Designing a nanobody against the phosphatase KdsC

A glutamate projects from a helix near the N-terminus of the target, with small hydrophobic residues to one side and polar, charged loops to the other. The target is KdsC, the 3-deoxy-D-manno-octulosonate 8-phosphate phosphatase of Escherichia coli O157:H7, and the binder is a 116-residue nanobody. All structures and effects on binding here come from a prediction model, not from the bench.

Target sequence: MSKAGASLATCYGPVSADVIAKAENIRLLILDVDGVLSDGLIYMGNNGEELKAFNVRDGYGIRCALTSDIEVAIITGRKAKLVEDRCATLGITHLYQGQSNKLIAFSDLLEKLAIAPENVAYVGDDLIDWPVMEKVGLSVAVADAHPLLIPRADYVTRIAGGRGAVREVCDLLLLAQGKLDEAKGQSI

Starting nanobody: EVQLVESGGGLVQPGRSLTLSCAASGFTFSILRMGWYRQAPGKQRELVAAISSTYIIYADSVKGRFTISRDNAKNSIYLQMNSLRPEDTALYYCAAKERFSRSDYWGQGTQVTVSS

This is the structural model for those sequences.
């Protein structure tokens, strides 16, 4: 290997030319919920309430991606109405909940959209995500992902899950595809 | 037919300059990014510089000495190589990423040799 390195300075830090090249090909962004869109905490109340917190910065990034011809989908192991509501607000129409084997949902989604695995980016935080992550063109672990996942991912975000990690990924995809300055989003 | 045609290579003394040119034609969709790569004998091909509408990347070994530029009207890129060193000796390839393509298109390369 040559001693020459190549990376692009971004507002999140340097990104290797390899990661940029993979990001150029992405047409579908698949997201986990817990630990990715949220920080992984579940707040439970005595009357059966279940709460999660979502970050408006991620909402902005997702809107930018959707308006820039990058499809966004959710594959999550848990099932909650609040996730359906969040997807509806963001304009995410591809939602798979209750997935103990995420490969089933992944295969269904790619077939439905006629998208090859190399055109997919997947953002995960835990080992349940790896079977899909190892098949996609750009695998991403959030900054606070499981330690066994992090060294396997193509890119590790600098921002933690639920704190803007998804926004960081959206910005990376748009930067690589020449769309970042023109993309329109909404902080929601 | 997609074509990338490099020119401007040659033999030069250390410390001298060369300008490489690459003209791209035959693309159906817009070109997202073009770049220069090089391969020295016995080594793997490495990125030298890449340019798109939103970024420019240089290999660390050439920063401050090489400048990439693009003429969008001609679908052409240029590499101004200043302060050339013997370790810059390599076959220099032009590459282009077309929107929607799976991989880059590649030129046949132009030889740059830096020797006293």
């Amino acid at each position: 290997m040559s001693k020459a390195g190549a990376s692009l300075a971004t507002c999140y830090g340097p990104v290797s030319a390899d990661v940029i090249a993979k990001a150029e090909n992405i047409r579908l962004l698949i997201l986990d919920v817990d630990g990715v869109l949220s920080d992984g905490l579940i707040y439970m109340g005595n009357n059966g309430e279940e709460l999660k917190a979502f970050n408006v910065r991620d909402g902005y990034g997702i809107r930018c991606a959707l308006t820039s011809d990058i499809e966004v989908a959710i594959i999550t192991g848990r099932k909650a109405k609040l996730v359906e509501d969040r997807c509806a607000t963001l304009g995410i129409t591809h939602l798979y909940q209750g997935q103990s084997n995420k490969l089933i949902a992944f295969s269904d989604l790619l077939e439905k959209l006629a998208i090859a695995p190399e055109n997919v980016a997947y953002v995960g935080d835990d080992l349940i995500d790896w079977p899909v992550m190892e098949k996609v063109g750009l695998s991403v672990a959030v900054a606070d992902a499981h330690p066994l996942l992090i060294p396997r991912a193509d890119y590790v975000t600098r921002i933690a899950g639920g704190r803007g990690a998804v926004r960081e990924v959206c910005d990376l995809l748009l930067l690589a595809q020449g769309k970042l300055d023109e993309a329109k989003g909404q902080s929601i | 037919e997609v074509q990338l045609v490099e020119s401007g290579g040659g033999l030069v003394q250390p410390g001298r300059s060369l300008t490489l040119s690459c003209a791209a034609s035959g693309f159906t969709f817009s070109i997202l990014r073009m770049g220069w790569y090089r391969q020295a004998p016995g080594k793997q091909r490495e990125l030298v510089a890449a340019i798109s509408s939103t970024y420019i990347i240089y290999a660390d070994s050439v920063k401050g000495r090489f400048t990439i530029s693009r003429d969008n009207a001609k679908n052409s890129i240029y590499l101004q190589m200043n302060s050339l060193r013997p370790e810059d000796t390599a076959l220099y390839y032009c590459a282009a990423k077309e929107r929607f393509s799976r991989s880059d298109y590649w030129g046949q390369g132009t030889q740059v040799t830096v020797s006293s």

Numbering runs sequentially along each chain, with no antibody scheme. The glutamate is target E24. At the start it forms a salt bridge with binder R33, accepts a hydrogen bond from binder Y55 and lies against binder K97. CDR2 covers target A6, L8, A17 and I20, while CDR3 reaches target E118 and K179. Each candidate is built from and compared with the reference, the best design so far, and every change is in the nanobody.

1. The first candidate combines R33→D in CDR1 with I56→F in CDR2. The arginine pairs with target E24, and the isoleucine only grazes target L8. When both changes enter the reference, predicted binding declines sharply, and they are dropped. The nanobody has no reliable placement. An acid facing E24 would plausibly repel it, though the phenylalanine may contribute too.

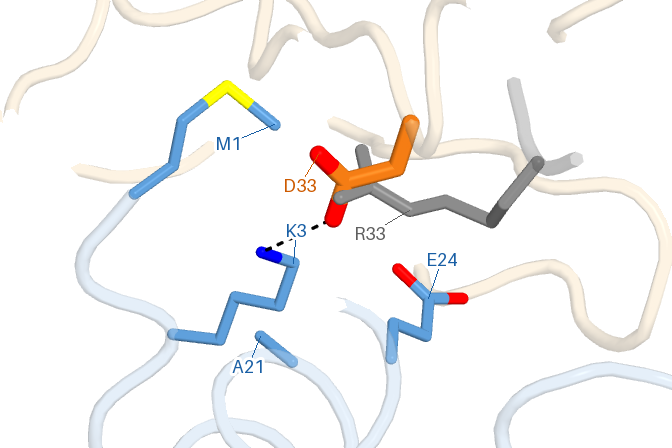
R33→D near target M1, K3, A21 and E24, with the old side chain gray, the new one orange and target residues blue. Each close-up shows one of several predicted models, with close polar atoms joined by dashes; the description keeps to bonds found in a majority of the models.

2. S53→Y enlarges a CDR2 serine that just brushes target G178. For this variant, the computed strength of binding shrinks greatly, so serine stays. No well-defined complex emerges, perhaps because a ring has too little room so near the target backbone.

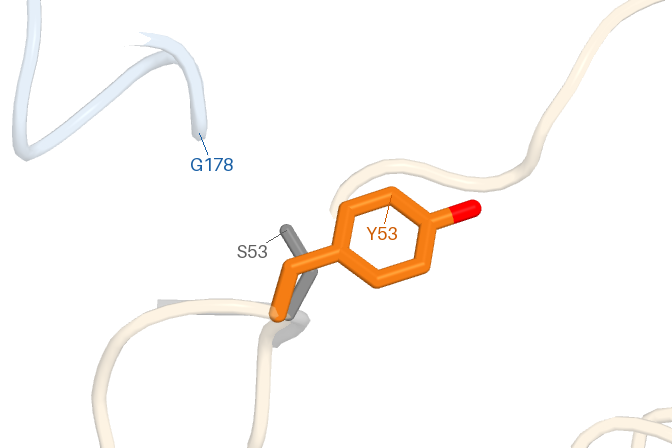
S53→Y beside target G178.

3. F100→Y adds a hydroxyl to a CDR3 ring in marginal contact with target R27. For modelled binding, the change is beneficial, and this candidate becomes the reference. The tyrosine now rests against R27. Aromatic rings pack well on arginine, which may explain the gain in this version of the loop.

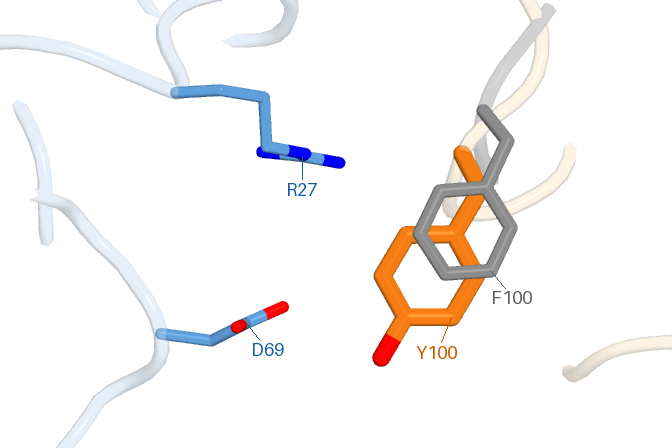
F100→Y with target R27 and D69.

4. Y55→L and A59→V come together in CDR2. The tyrosine sits on target L8, I20 and A176 and hydrogen-bonds to E24, while the alanine skims target G5 and A6. The pair appears to impair predicted binding severely and is not kept. The nanobody docks differently, with L55 against target F106, S107 and L110 and V59 making no lasting contact. Losing the tyrosine's interactions is a likely cause, but the changes are not separated.

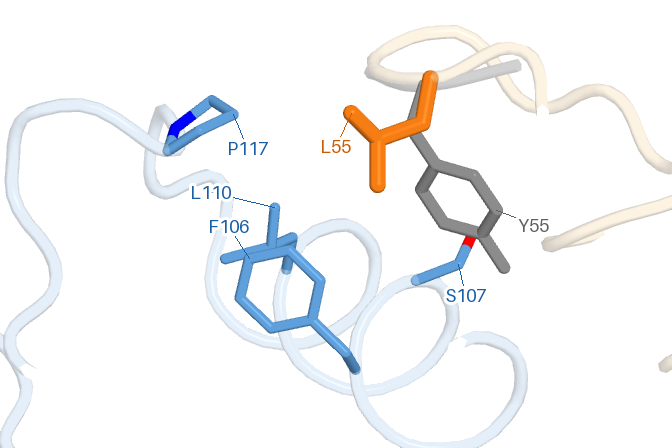
Y55→L with target F106, S107, L110 and P117, the earlier binder superposed on the candidate's pose.

5. R33→E reverses the charge of the arginine bridging to target E24. Expected binding after this change is far worse than that of the reference, which stands. The model finds no convincing pose. Since this change is made alone, it shows that position 33 matters, most likely as a positive partner for E24.

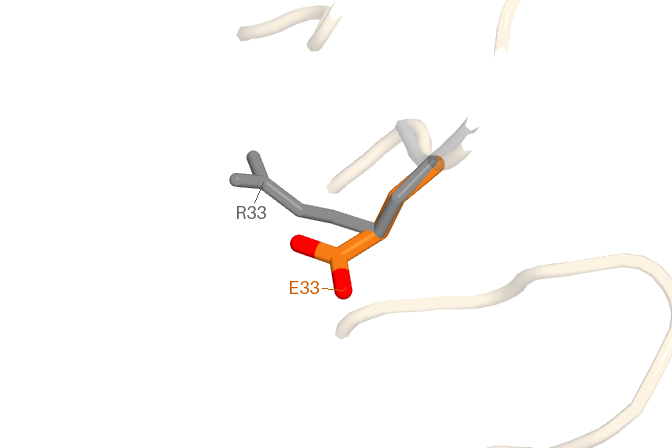
R33→E, with the earlier binder superposed on the candidate's pose.

6. R102→K exchanges one base for another where CDR3 forms a salt bridge with target E118. When it is introduced, predicted binding improves, and the reference now carries Y100 and K102. Lysine keeps the bridge and also packs against E118, so a closer fit may account for the gain.

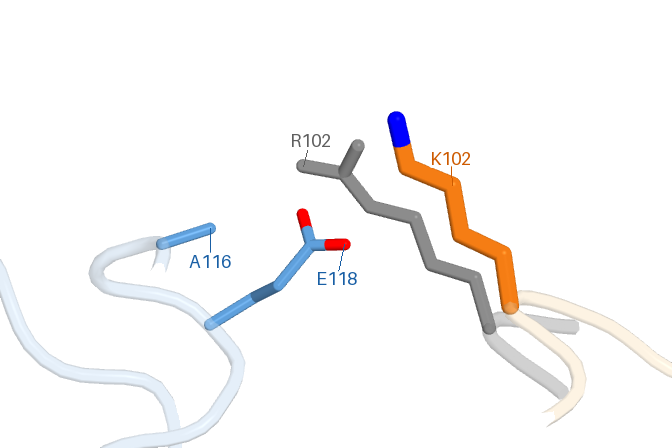
R102→K with target A116 and E118.

7. K97→T shortens a CDR3 residue that hydrogen-bonds to target N25. For this variant, modelled binding strength falls steeply, and lysine is retained. No dependable pose remains. Threonine is probably too short to reach N25, and it removes a positive charge near target E24.

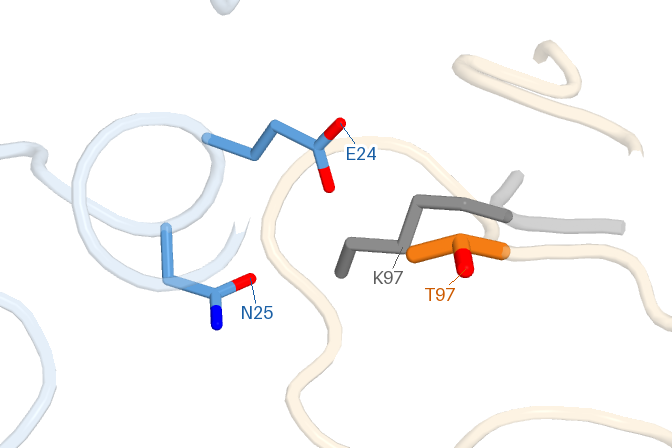
K97→T with target E24 and N25.

8. S101→T adds a methyl group to a CDR3 serine that scarcely meets target N25. For predicted binding, this is probably harmful, and the reference is unchanged. Threonine touches N25 just as lightly. Binder framework residues Y37 and R45 pick up target M1, and binder E46 meets target K3, but these contacts do not explain the result.

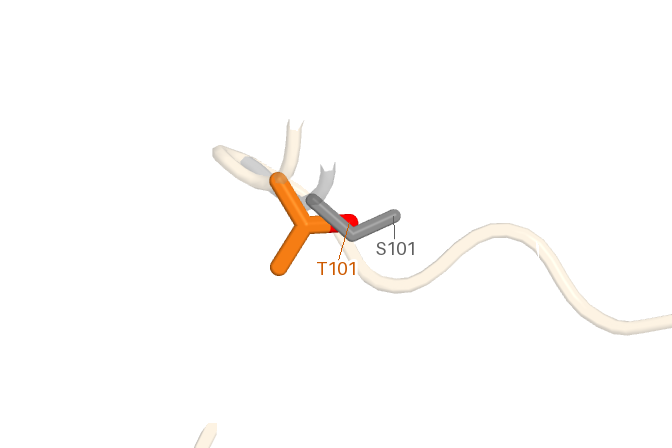
Close-up of S101→T.

9. Y100→F and K102→P alter CDR3 together. The tyrosine lies on target R27, and the lysine packs and pairs with target E118. The combination appears to improve computed binding greatly and becomes the reference. F100 now nestles against target I26 and R27, and its backbone hydrogen-bonds to target N119 and to the backbone of E24. P102 touches E118 without a salt bridge. Binder R99 gains a hydrogen bond to the backbone of target S68 and trades its bond with the backbone of target Q177 for one with the side chain. Proline may hold the loop in a shape that seats phenylalanine well, but this candidate cannot divide the credit.

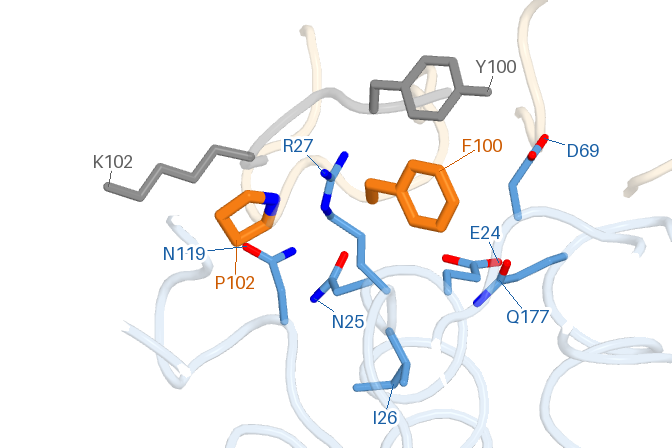
Y100→F and K102→P with target E24, I26, R27, N119 and Q177.

10. I57→E puts an acid in place of the CDR2 isoleucine lying among target A6, L8, A17 and I20. Predicted binding afterwards is far worse than that of the reference, so isoleucine stays. The pose shifts and E57 merely grazes target A4. Binder T54 loses target L175 and G178, and binder Y55 loses target L8. This hydrophobic patch presumably offers nothing to repay burying a carboxylate.

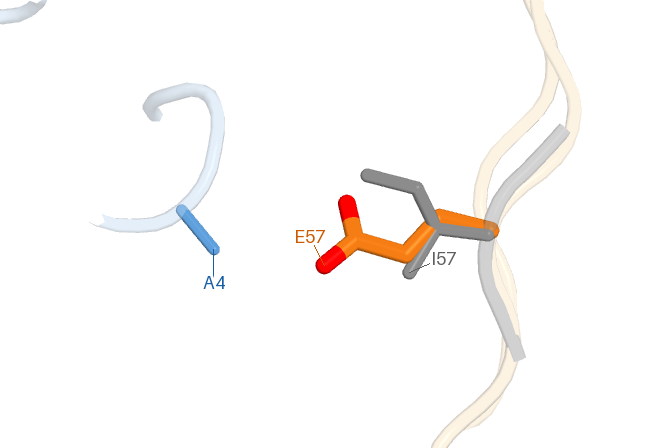
I57→E with target A4, the earlier binder superposed on the candidate's pose.

11. Y55→F removes the hydroxyl that bonds to target E24, leaving the ring that covers target L8, I20 and A176. With this change in the reference, modelled binding declines steeply, and it is discarded. Phenylalanine keeps the ring contacts, but the hydrogen bond is gone, and binder L32 leaves target E24 and Q177. Packing alone seems insufficient here, and the hydroxyl probably helps fix CDR2 against the helix.

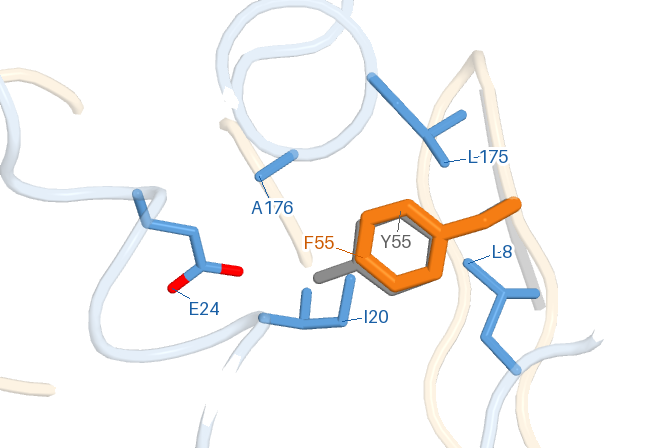
Y55→F with target L8, I20, E24, L175 and A176.

12. A59→Y accompanies F100→Y. The alanine lightly touches target G5 and A6, while the phenylalanine sits on target I26 and R27 with backbone bonds to E24 and N119. For this variant, expected binding strength shrinks greatly, and neither change is kept. Y59 packs against G5, but Y100 only brushes target D69, and binder R99 loses its bond to target S68. A displaced CDR3 is a plausible cause, although either change could contribute.

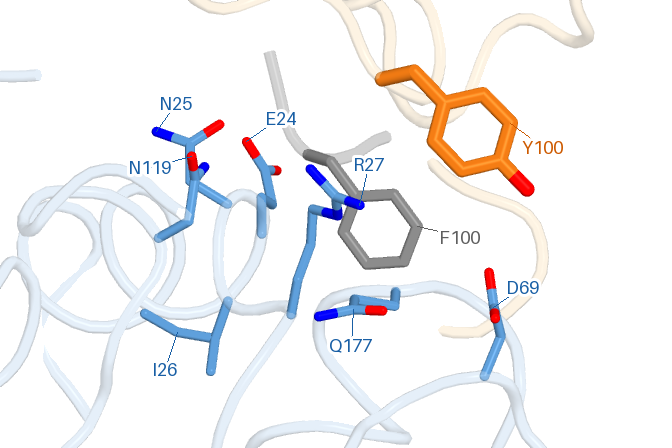
F100→Y with target E24, I26, R27, D69 and N119.

13. K97→N offers a neutral amide where lysine lies along target E24 and bonds to N25. For computed binding, this is very harmful, and lysine stays. The nanobody cannot be placed with confidence. Both asparagine and threonine can hydrogen-bond, so the position seems to need lysine's reach, its charge or both.

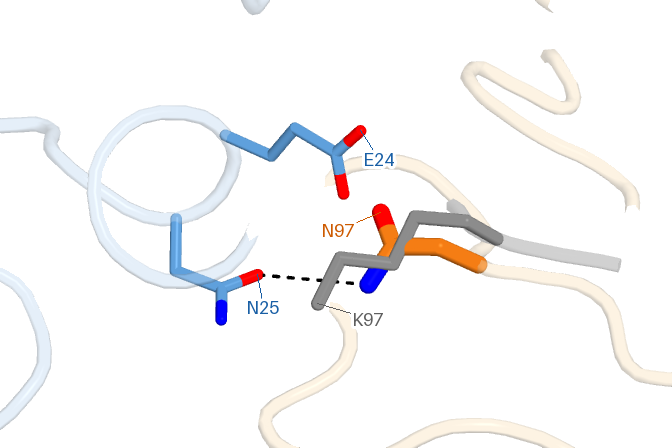
K97→N with target E24 and N25.

14. F100→Y is now made alone, at the residue packed on target I26 and R27 and bonded to E24 and N119. It appears to impair predicted binding severely, and the reference keeps phenylalanine. Y100 holds no steady contact with the target. The change that helps beside R102 in candidate 3 therefore hurts beside P102, perhaps because the proline-containing loop seats the ring where a hydroxyl cannot fit.

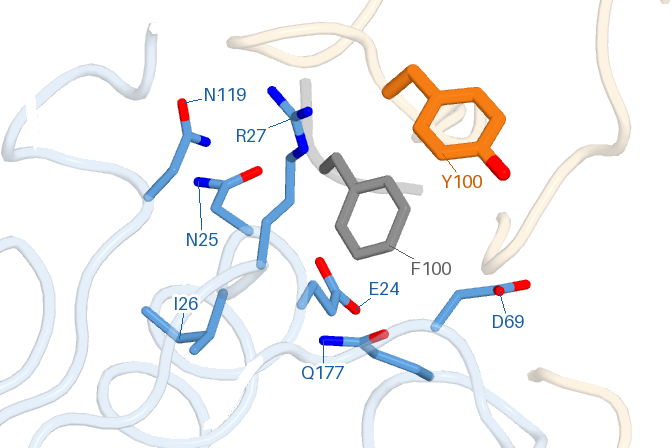
F100→Y with target E24, N25, I26, R27 and N119.

15. A59→R is paired with R99→Q. The alanine skims target G5 and A6. The CDR3 arginine forms a salt bridge with target D69, bonds to target Q177 and the S68 backbone, and lies against target K179 despite their like charges. Modelled binding after these changes is far worse than that of the reference, and both are dropped. R59 bonds to the backbone of target A4, while Q99 hardly reaches K179. Loss of the arginine's network is a likely reason, but it is not isolated here.

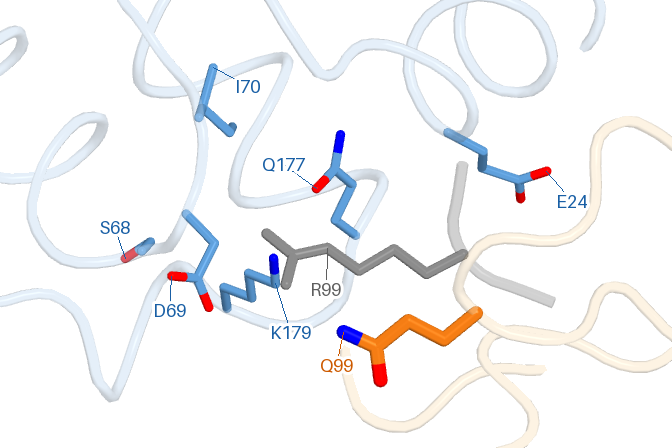
R99→Q with target S68, D69, Q177 and K179.

16. P102→R and D104→L both fall in CDR3. The proline rests on target E118, and the aspartate has no persistent target contact. When they are introduced, predicted binding declines, so the reference stands. R102 regains the salt bridge with E118 and binder K97 gains one with target E24, while L104 stays clear of the target. These contacts do not explain the decline. Either lost proline rigidity or a structural role for the aspartate could.

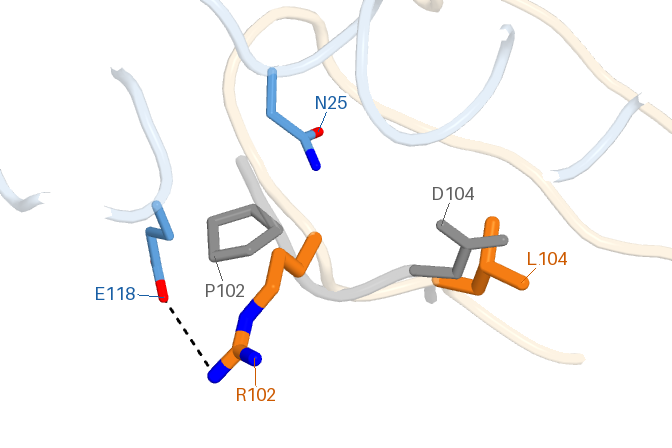
P102→R and D104→L with target N25 and E118.

17. R99→H replaces the arginine that engages target S68, D69, Q177 and K179. For this variant, computed binding strength drops sharply, and arginine is retained. Histidine makes only glancing contact with Q177, and binder F100 loses its backbone bond to target E24 and its packing on target I26. Shorter and mostly neutral, histidine probably cannot sustain a network that also steadies its neighbour.

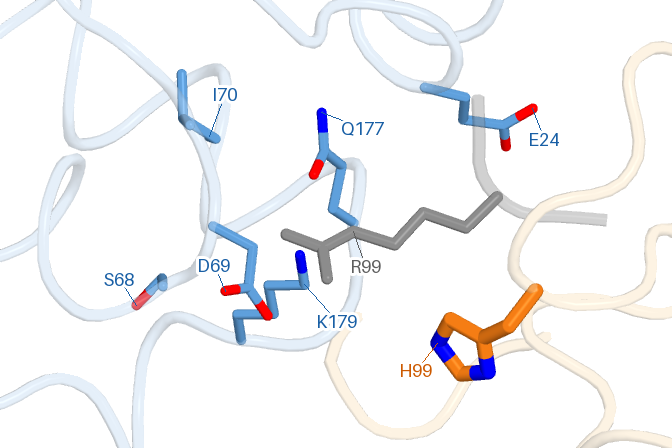
R99→H with target S68, D69, I70, Q177 and K179.

The best design overall is candidate 9, which has a confidently modelled interface and is predicted to bind far better than the start. Because position 100 returns to phenylalanine, its only net change is R102→P. The overall gain thus belongs to the proline, with F100 in place.

Final nanobody: EVQLVESGGGLVQPGRSLTLSCAASGFTFSILRMGWYRQAPGKQRELVAAISSTYIIYADSVKGRFTISRDNAKNSIYLQMNSLRPEDTALYYCAAKERFSPSDYWGQGTQVTVSS

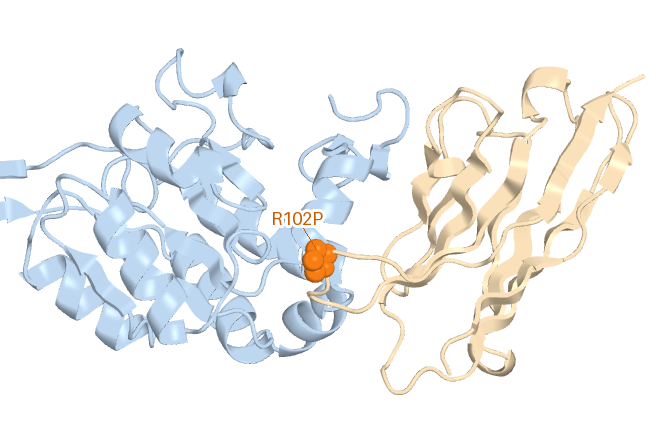
The final complex, with the target pale blue, the binder pale orange and the changed side chain, P102, as orange spheres.

The predictions favor a binder that surrounds target E24: arginine at 33 for the salt bridge, tyrosine at 55 for both hydroxyl and ring, and a long, positive lysine at 97 that also reaches target N25. Beside these, the target's A6, L8, A17 and I20 patch suits a hydrophobic side chain such as isoleucine at 57. In CDR3 they favor arginine at 99 for target S68, D69 and Q177, phenylalanine at 100 against target I26 and R27, and proline at 102, where loop shape seems worth more than a salt bridge to target E118.

They disfavor acids at binder positions 33 and 57, removing the hydroxyl at 55, shorter neutral residues at 97 and 99, a bulky ring at 53, and tyrosine at 100 once proline occupies 102.